# Reading a nanobody interface on a sponge PB1 domain

The target is a PB1 domain-containing protein from Heteroscleromorpha, a group of sponges, and the sequence used may be just one domain of it. The binder is a nanobody, numbered sequentially along its chain rather than by an antibody scheme.

Target sequence: MSLIVKASLYGNWGRPEPLETRRFSIDQEVATSFTYLTQKLAQVFSNLEADKIIVTYADADGDKVTISTDDELTEALSQFDGTIFRIAIKSKLIANYYA

Starting nanobody: QVQLQESGGGLVQAGGSLRLSCAASGTIDNVIRMGWYRQAPGKEREFVATILFVGVARYADSVKGRFTISRDNAKNTVYLQMNSLKPEDTAVYYCAVKVRDPSNEESASTYWGQGTQVTVSS

Co-folded model of the target and the binder:
Amino acid sequence: MSLIVKASLYGNWGRPEPLETRRFSIDQEVATSFTYLTQKLAQVFSNLEADKIIVTYADADGDKVTISTDDELTEALSQFDGTIFRIAIKSKLIANYYA
Amino acid sequence: QVQLQESGGGLVQAGGSLRLSCAASGTIDNVIRMGWYRQAPGKEREFVATILFVGVARYADSVKGRFTISRDNAKNTVYLQMNSLKPEDTAVYYCAVKVRDPSNEESASTYWGQGTQVTVSS
Repeated sequence: MSLIVKASLYGNWGRPEPLETRRFSIDQEVATSFTYLTQKLAQVFSNLEADKIIVTYADADGDKVTISTDDELTEALSQFDGTIFRIAIKSKLIANYYA
Repeated sequence: QVQLQESGGGLVQAGGSLRLSCAASGTIDNVIRMGWYRQAPGKEREFVATILFVGVARYADSVKGRFTISRDNAKNTVYLQMNSLKPEDTAVYYCAVKVRDPSNEESASTYWGQGTQVTVSS
């Protein structure tokens, strides 16, 4: 069984719409590895570097919460209540590129 | 369809322990989440604990540190180890299983057990 993820890539200027959204699966054995998640994101989105990806999710209060460690990813998954794990991403390189 | 078989409830003294089990069978290829809820007389059903298929658990504040949820994926069985039980834990405990719909990955159906009574005497 795999974790189904939809990741939406955003620009740095506060635009409400994502630049692109991608869907992928993560095997359950690596679903709590932040390094694996960022490596997968870099494979899925053509212009991202894994160590330059900023990952956030919306918590139950609607707040944007950063994921940057295995523990923070585990916390986000503990609050996950749907069928698809939804994250927002941006890149430090894309921020520079679009700036 | 999904069938749920709960067991392990009963009467126990305050400070004691019980272990609940819930085995899921049937169309269970996409069980995302298994969990436990409880309902005391005159109160609404409340969340107790849930566990995602990857093993990540979440607990209600009232049970943290006393209850442990775990899951045997090979048996599609979820367990609730309840330690240091208090009279306030007295309720009917319900197993819940969320299954992703086979035709639409964005939707899921929740199946409920019949409930098992836990009574904690002072």

The site includes the target's first strand (M1 to I4), R23, the loop around Q28, a helix bearing T74, L77 and S78, and the loop from F80 to I84. Every structure and effect described here is computed, not measured. Each candidate is built on the current lead, initially the starting nanobody, and compared with it.

## Around the three binding loops

In CDR1, I32 rests against target M1 and T83. What does I32V do? The modelled interaction gets weaker. Valine keeps only T83, and CDR3 loses contacts with target I4 and T83, so the smaller side chain may support the neighboring loop less well.

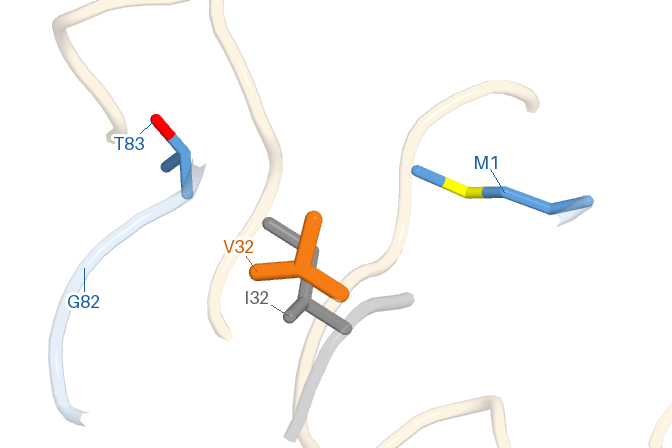
I32V beside target M1, G82 and T83, with the old side chain gray, the new one orange and target residues blue. Only one of the repeated predictions is pictured each time, with dashes for its possible hydrogen bonds; the text counts only contacts that most of the models share.

S103 in CDR3 has no lasting contact with the target. Does S103Y matter? It is predicted to be harmless but no improvement, so the lead keeps serine. Tyrosine finds no steady partner either, suggesting that this position lies outside the interface.

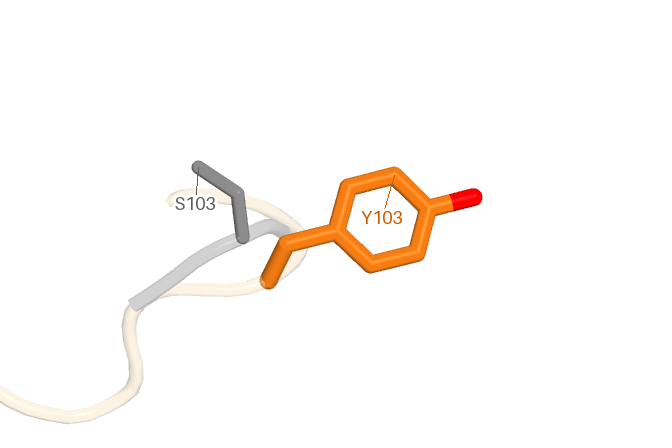
S103Y, with no target residue near enough to be drawn.

L52 in CDR2 lies against target L77 and F80. How does L52S fare? It is predicted to be harmful. Serine loses both partners, and nearby contacts shift, with binder V54 leaving target Q28 and A31. A small polar group probably cannot cover this hydrophobic patch.

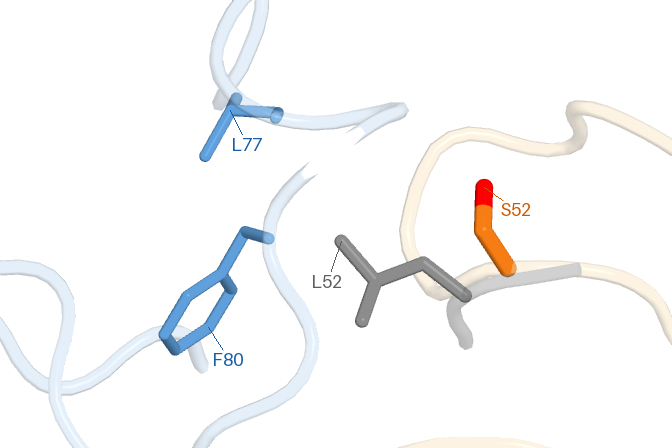
L52S with target L77 and F80.

E105 in CDR3 touches target I4 and I84, forms a salt bridge with R23 and makes a backbone hydrogen bond to T83. What follows from E105L? The modelled interaction weakens. Leucine keeps I4 and the backbone bond, but loses I84 and merely leans on R23. The missing charge pair is a likely cause.

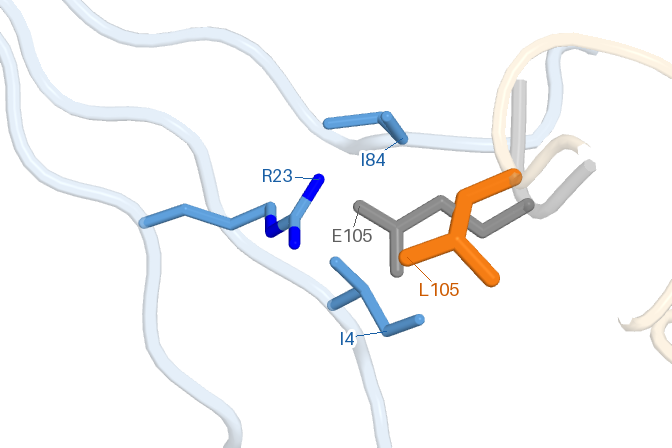
E105L with target I4, R23 and I84.

What about I32F, which puts a ring where isoleucine meets target M1 and T83? Predicted binding is essentially unchanged, and the mutation is not kept. Phenylalanine holds both contacts, so there appears to be room for extra bulk but little reward for it.

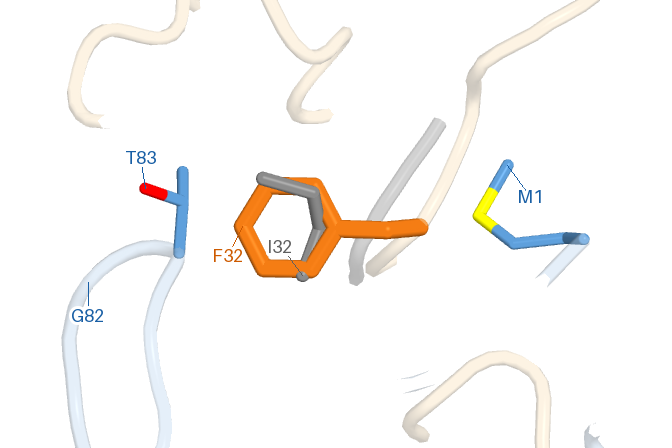
I32F with target M1, G82 and T83.

## CDR3 and the hydrophobic side of CDR2

Binder R100 lies on target I4 and hydrogen-bonds to the backbone of T83. Can R100F stand in? The modelled interaction gets much weaker, and no reliable bound arrangement emerges. A rigid ring presumably cannot replace arginine's combination of flexible reach and hydrogen bond donors.

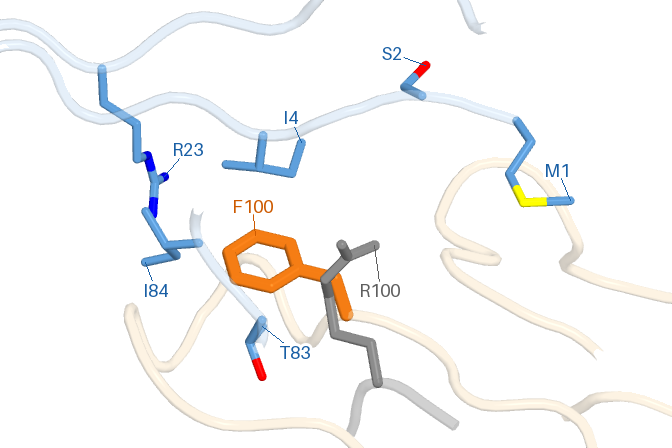
R100F with target M1, S2, I4, R23, T83 and I84.

Binder V31 grazes target M1, K98 holds target D81 by a salt bridge and a backbone bond, and E105 pairs with target R23. What happens with V31I/K98P/E105D? The combination is predicted to be very harmful, and its placement on the target is uncertain. Proline removes a charge and constrains the backbone, while aspartate shortens the reach toward R23, but the blame cannot be assigned to one mutation.

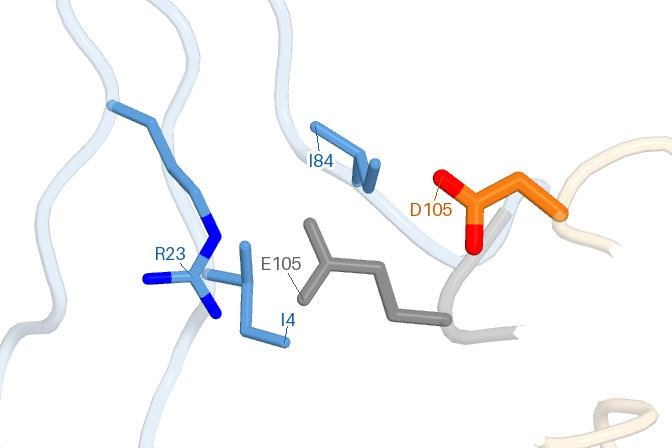
E105D near target I4, R23 and I84, with the variant laid onto the earlier design's pose.

How does L52F suit the spot where leucine meets target L77 and F80? Predicted binding falls sharply, leaving no trustworthy pose. The ring may be too bulky. Together with the serine result, this suggests that the patch selects for size as well as hydrophobicity.

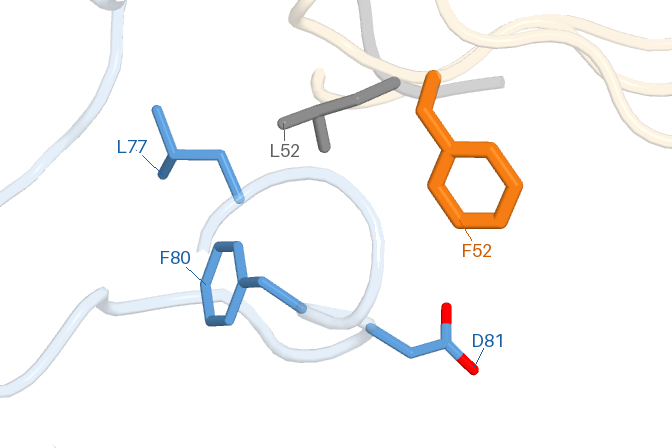
L52F with target L77, F80 and D81.

Next door, binder F53 spans target M1, S2, L3 and Q28. What does F53L bring? The modelled interaction gets weaker. Leucine reaches only M1, and CDR3 loses contacts with target I4 and T83. A broad, flat ring seems to fill this space better than a branched chain.

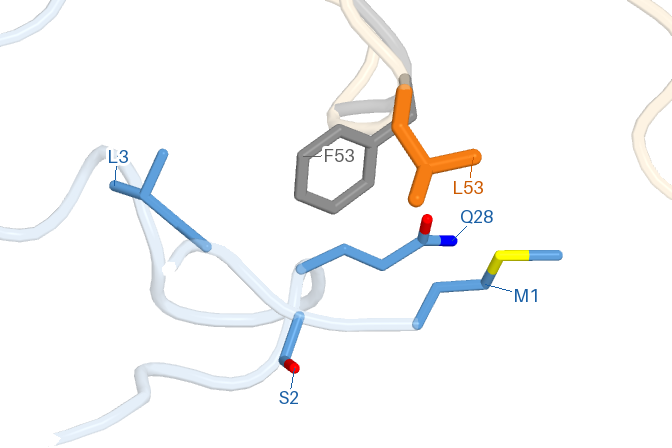
F53L with target M1, S2, L3 and Q28.

## CDR1 and CDR3 around target M1 and T83

I32L rearranges the same atoms that sit against target M1 and T83. Does that register? It is predicted to be helpful, and this candidate becomes the current lead. Leucine touches only T83, just as valine did, so the contacts do not explain the gain. Its shape may simply suit the loop better.

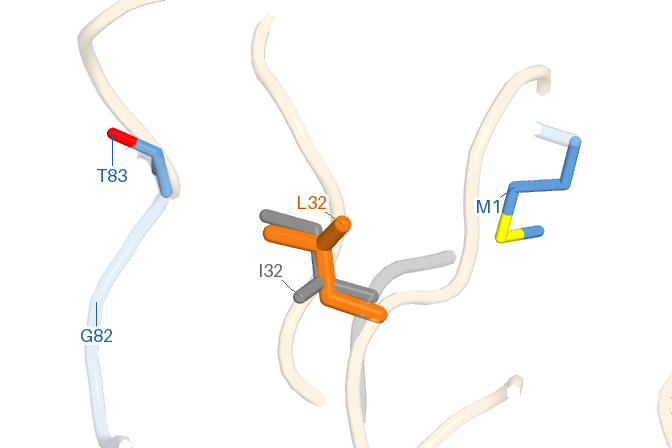
I32L with target M1, G82 and T83.

Binder V31 brushes target M1, and L32 rests on T83. E106 forms a salt bridge with target K6, touches I84 and makes a backbone bond to T83. Where does V31L/L32N/E106D lead? The modelled interaction becomes far weaker. N32 meets target M1 and the G82 backbone, while D106 pairs with both K6 and R23, but D106 and R100 lack their bonds to T83. Putting a polar residue at position 32 may be costly, though that change is not tested alone.

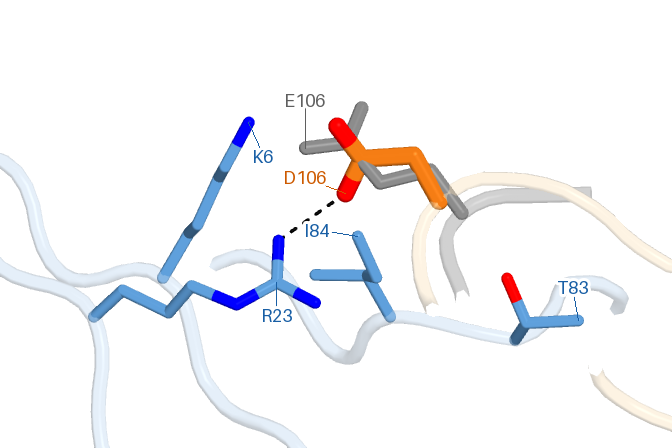
E106D with target K6, R23, T83 and I84.

Binder N30 touches target M1, while S107 and A108 only skim T83. What comes of N30L/S107R/A108L? The predicted harm is large. L30 stays on M1, R107 still skims T83, and L108 settles on G82 and T83. Meanwhile, binder R58, K98 and R100 all lose hydrogen bonds to the target's backbone. The added bulk may displace the nanobody, although no single mutation can be singled out.

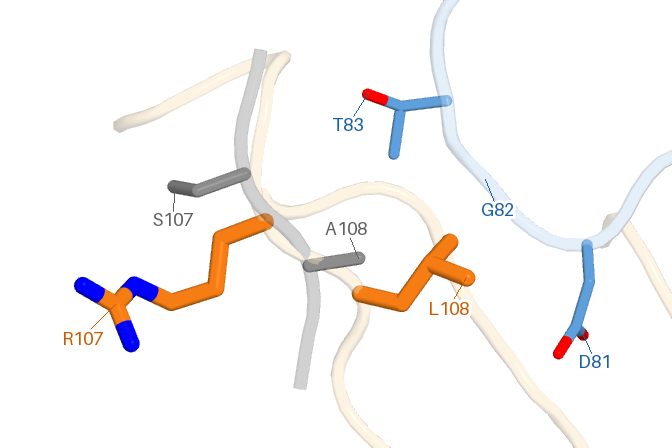
A108L and S107R with target D81, G82 and T83.

Binder I28 has no steady partner, E106 pairs with target K6, and S107 is at the fringe of T83. How does I28T/E106D/S107R turn out? The modelled interaction gets stronger, and all three mutations pass into the current lead. D106 pairs with target R23 instead of K6, while T28 and R107 add no firm contacts. Binder D29 and L32 now engage target M1, though R100 loses its bond to T83.

The gain belongs to the set. E106D and S107R each also appear in a much poorer combination, so their company evidently matters.

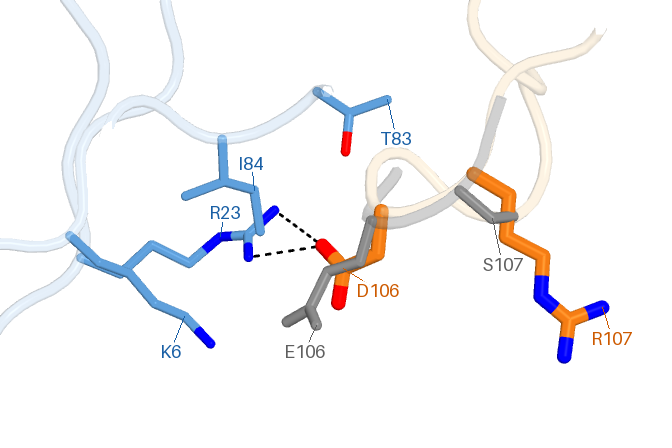
E106D and S107R with target K6, R23, T83 and I84.

## The CDR2 tip and the site around target R23

V54 in CDR2 contacts target Q28 and A31. What is the effect of V54T? It is predicted to help, and threonine joins the current lead. It keeps Q28, loses A31 and shows no new hydrogen bond, so the contacts leave the benefit unexplained. A hydroxyl on a side chain of similar size may suit these partly polar surroundings.

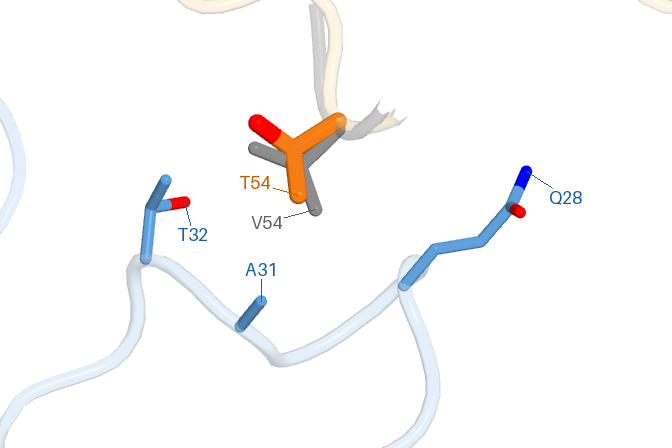
V54T with target Q28, A31 and T32.

Binder D106 has a salt bridge to target R23, a contact with I84 and a backbone bond to T83. What does D106S change? Predicted binding weakens. Only the backbone bond survives, and binder D29 loses its bond to target M1. Serine probably lacks both the charge and the reach for R23.

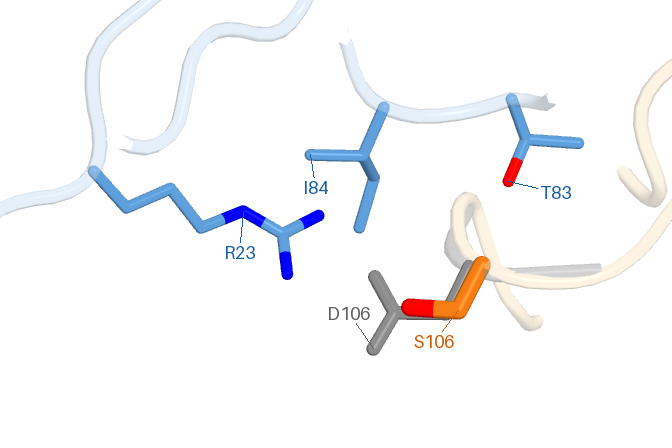
D106S with target R23, T83 and I84.

F53Y adds a hydroxyl to the ring lying across target M1, S2, L3 and Q28. How is it received? The modelled interaction gets much weaker. Tyrosine keeps those contacts and even hydrogen-bonds to the backbone of S2 and L3, but binder R100 loses its own bond to S2. The hydroxyl may compete with R100 or be costly to bury. Extra hydrogen bonds do not guarantee a gain.

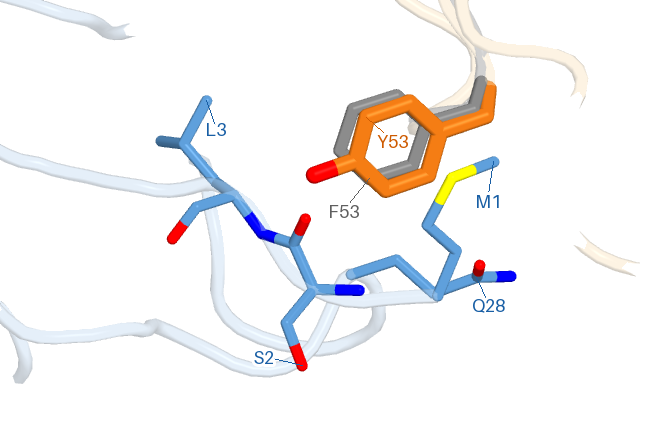
F53Y with target M1, S2, L3 and Q28.

And F53Q, which offers the same target residues a flexible amide in place of the ring? It is predicted to be very harmful, with no dependable complex to inspect. Considered alongside leucine and tyrosine, this suggests that the site prefers a side chain that is both aromatic and nonpolar.

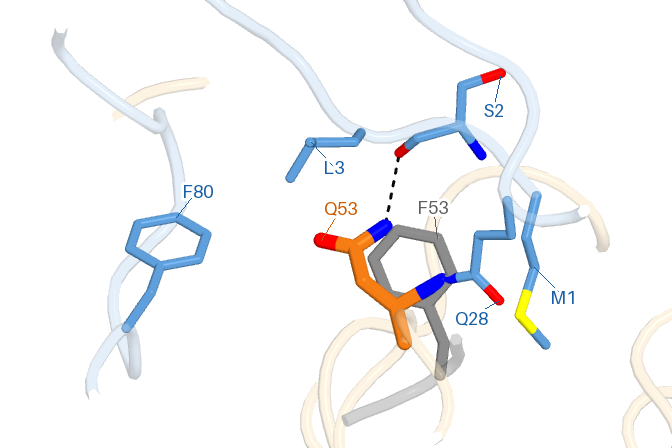
F53Q with target M1, S2, L3, Q28 and F80.

D106N keeps the shape of the aspartate that meets target R23, T83 and I84, but removes its charge. Is shape enough? The modelled interaction gets weaker. Asparagine hydrogen-bonds to R23 and keeps the backbone bond to T83, but the I84 contact goes, as does binder D29's bond to target M1. With serine also falling short, the negative charge probably matters.

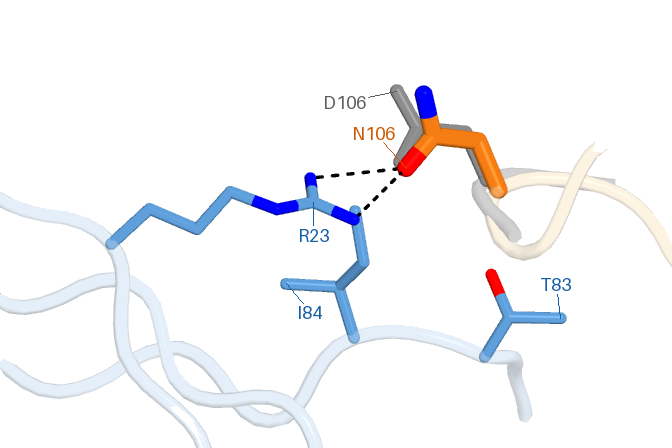
D106N with target R23, T83 and I84.

## What this target wants from a binder

The best design carries I28T/I32L/V54T/E106D/S107R. Its predicted binding is far stronger than that of the starting nanobody, and its interface is modelled with confidence.

Final nanobody: QVQLQESGGGLVQAGGSLRLSCAASGTTDNVLRMGWYRQAPGKEREFVATILFTGVARYADSVKGRFTISRDNAKNTVYLQMNSLKPEDTAVYYCAVKVRDPSNEDRASTYWGQGTQVTVSS

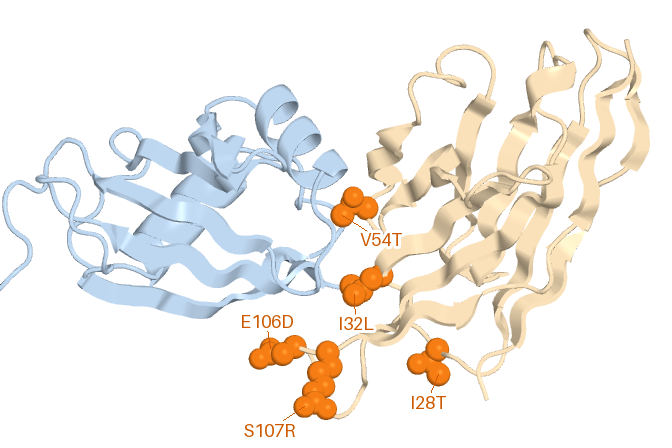
The whole final complex, with the target pale blue, the binder pale orange and side chains that differ from the start as orange spheres.

The predictions favor closely fitted nonpolar side chains in CDR2: leucine at binder position 52 against target L77 and F80, and phenylalanine at 53 across target M1, S2, L3 and Q28. Threonine is preferred to valine at 54. In CDR1, leucine is the best residue tried at 32, beside target M1 and T83.

In CDR3, they favor acidic residues at 105 and 106, both facing target R23, and arginine at 100, which touches target M1 and I4 and bonds to the S2 backbone. Binder K98 pairs with target D81, while R33, V56 and R58 hold the target's helix and the loop after it, although none of these four is tested alone.

The predictions argue against a much smaller or larger residue at 52, a polar or nonaromatic one at 53, valine at 32, phenylalanine at 100, and neutralizing either 105 or 106.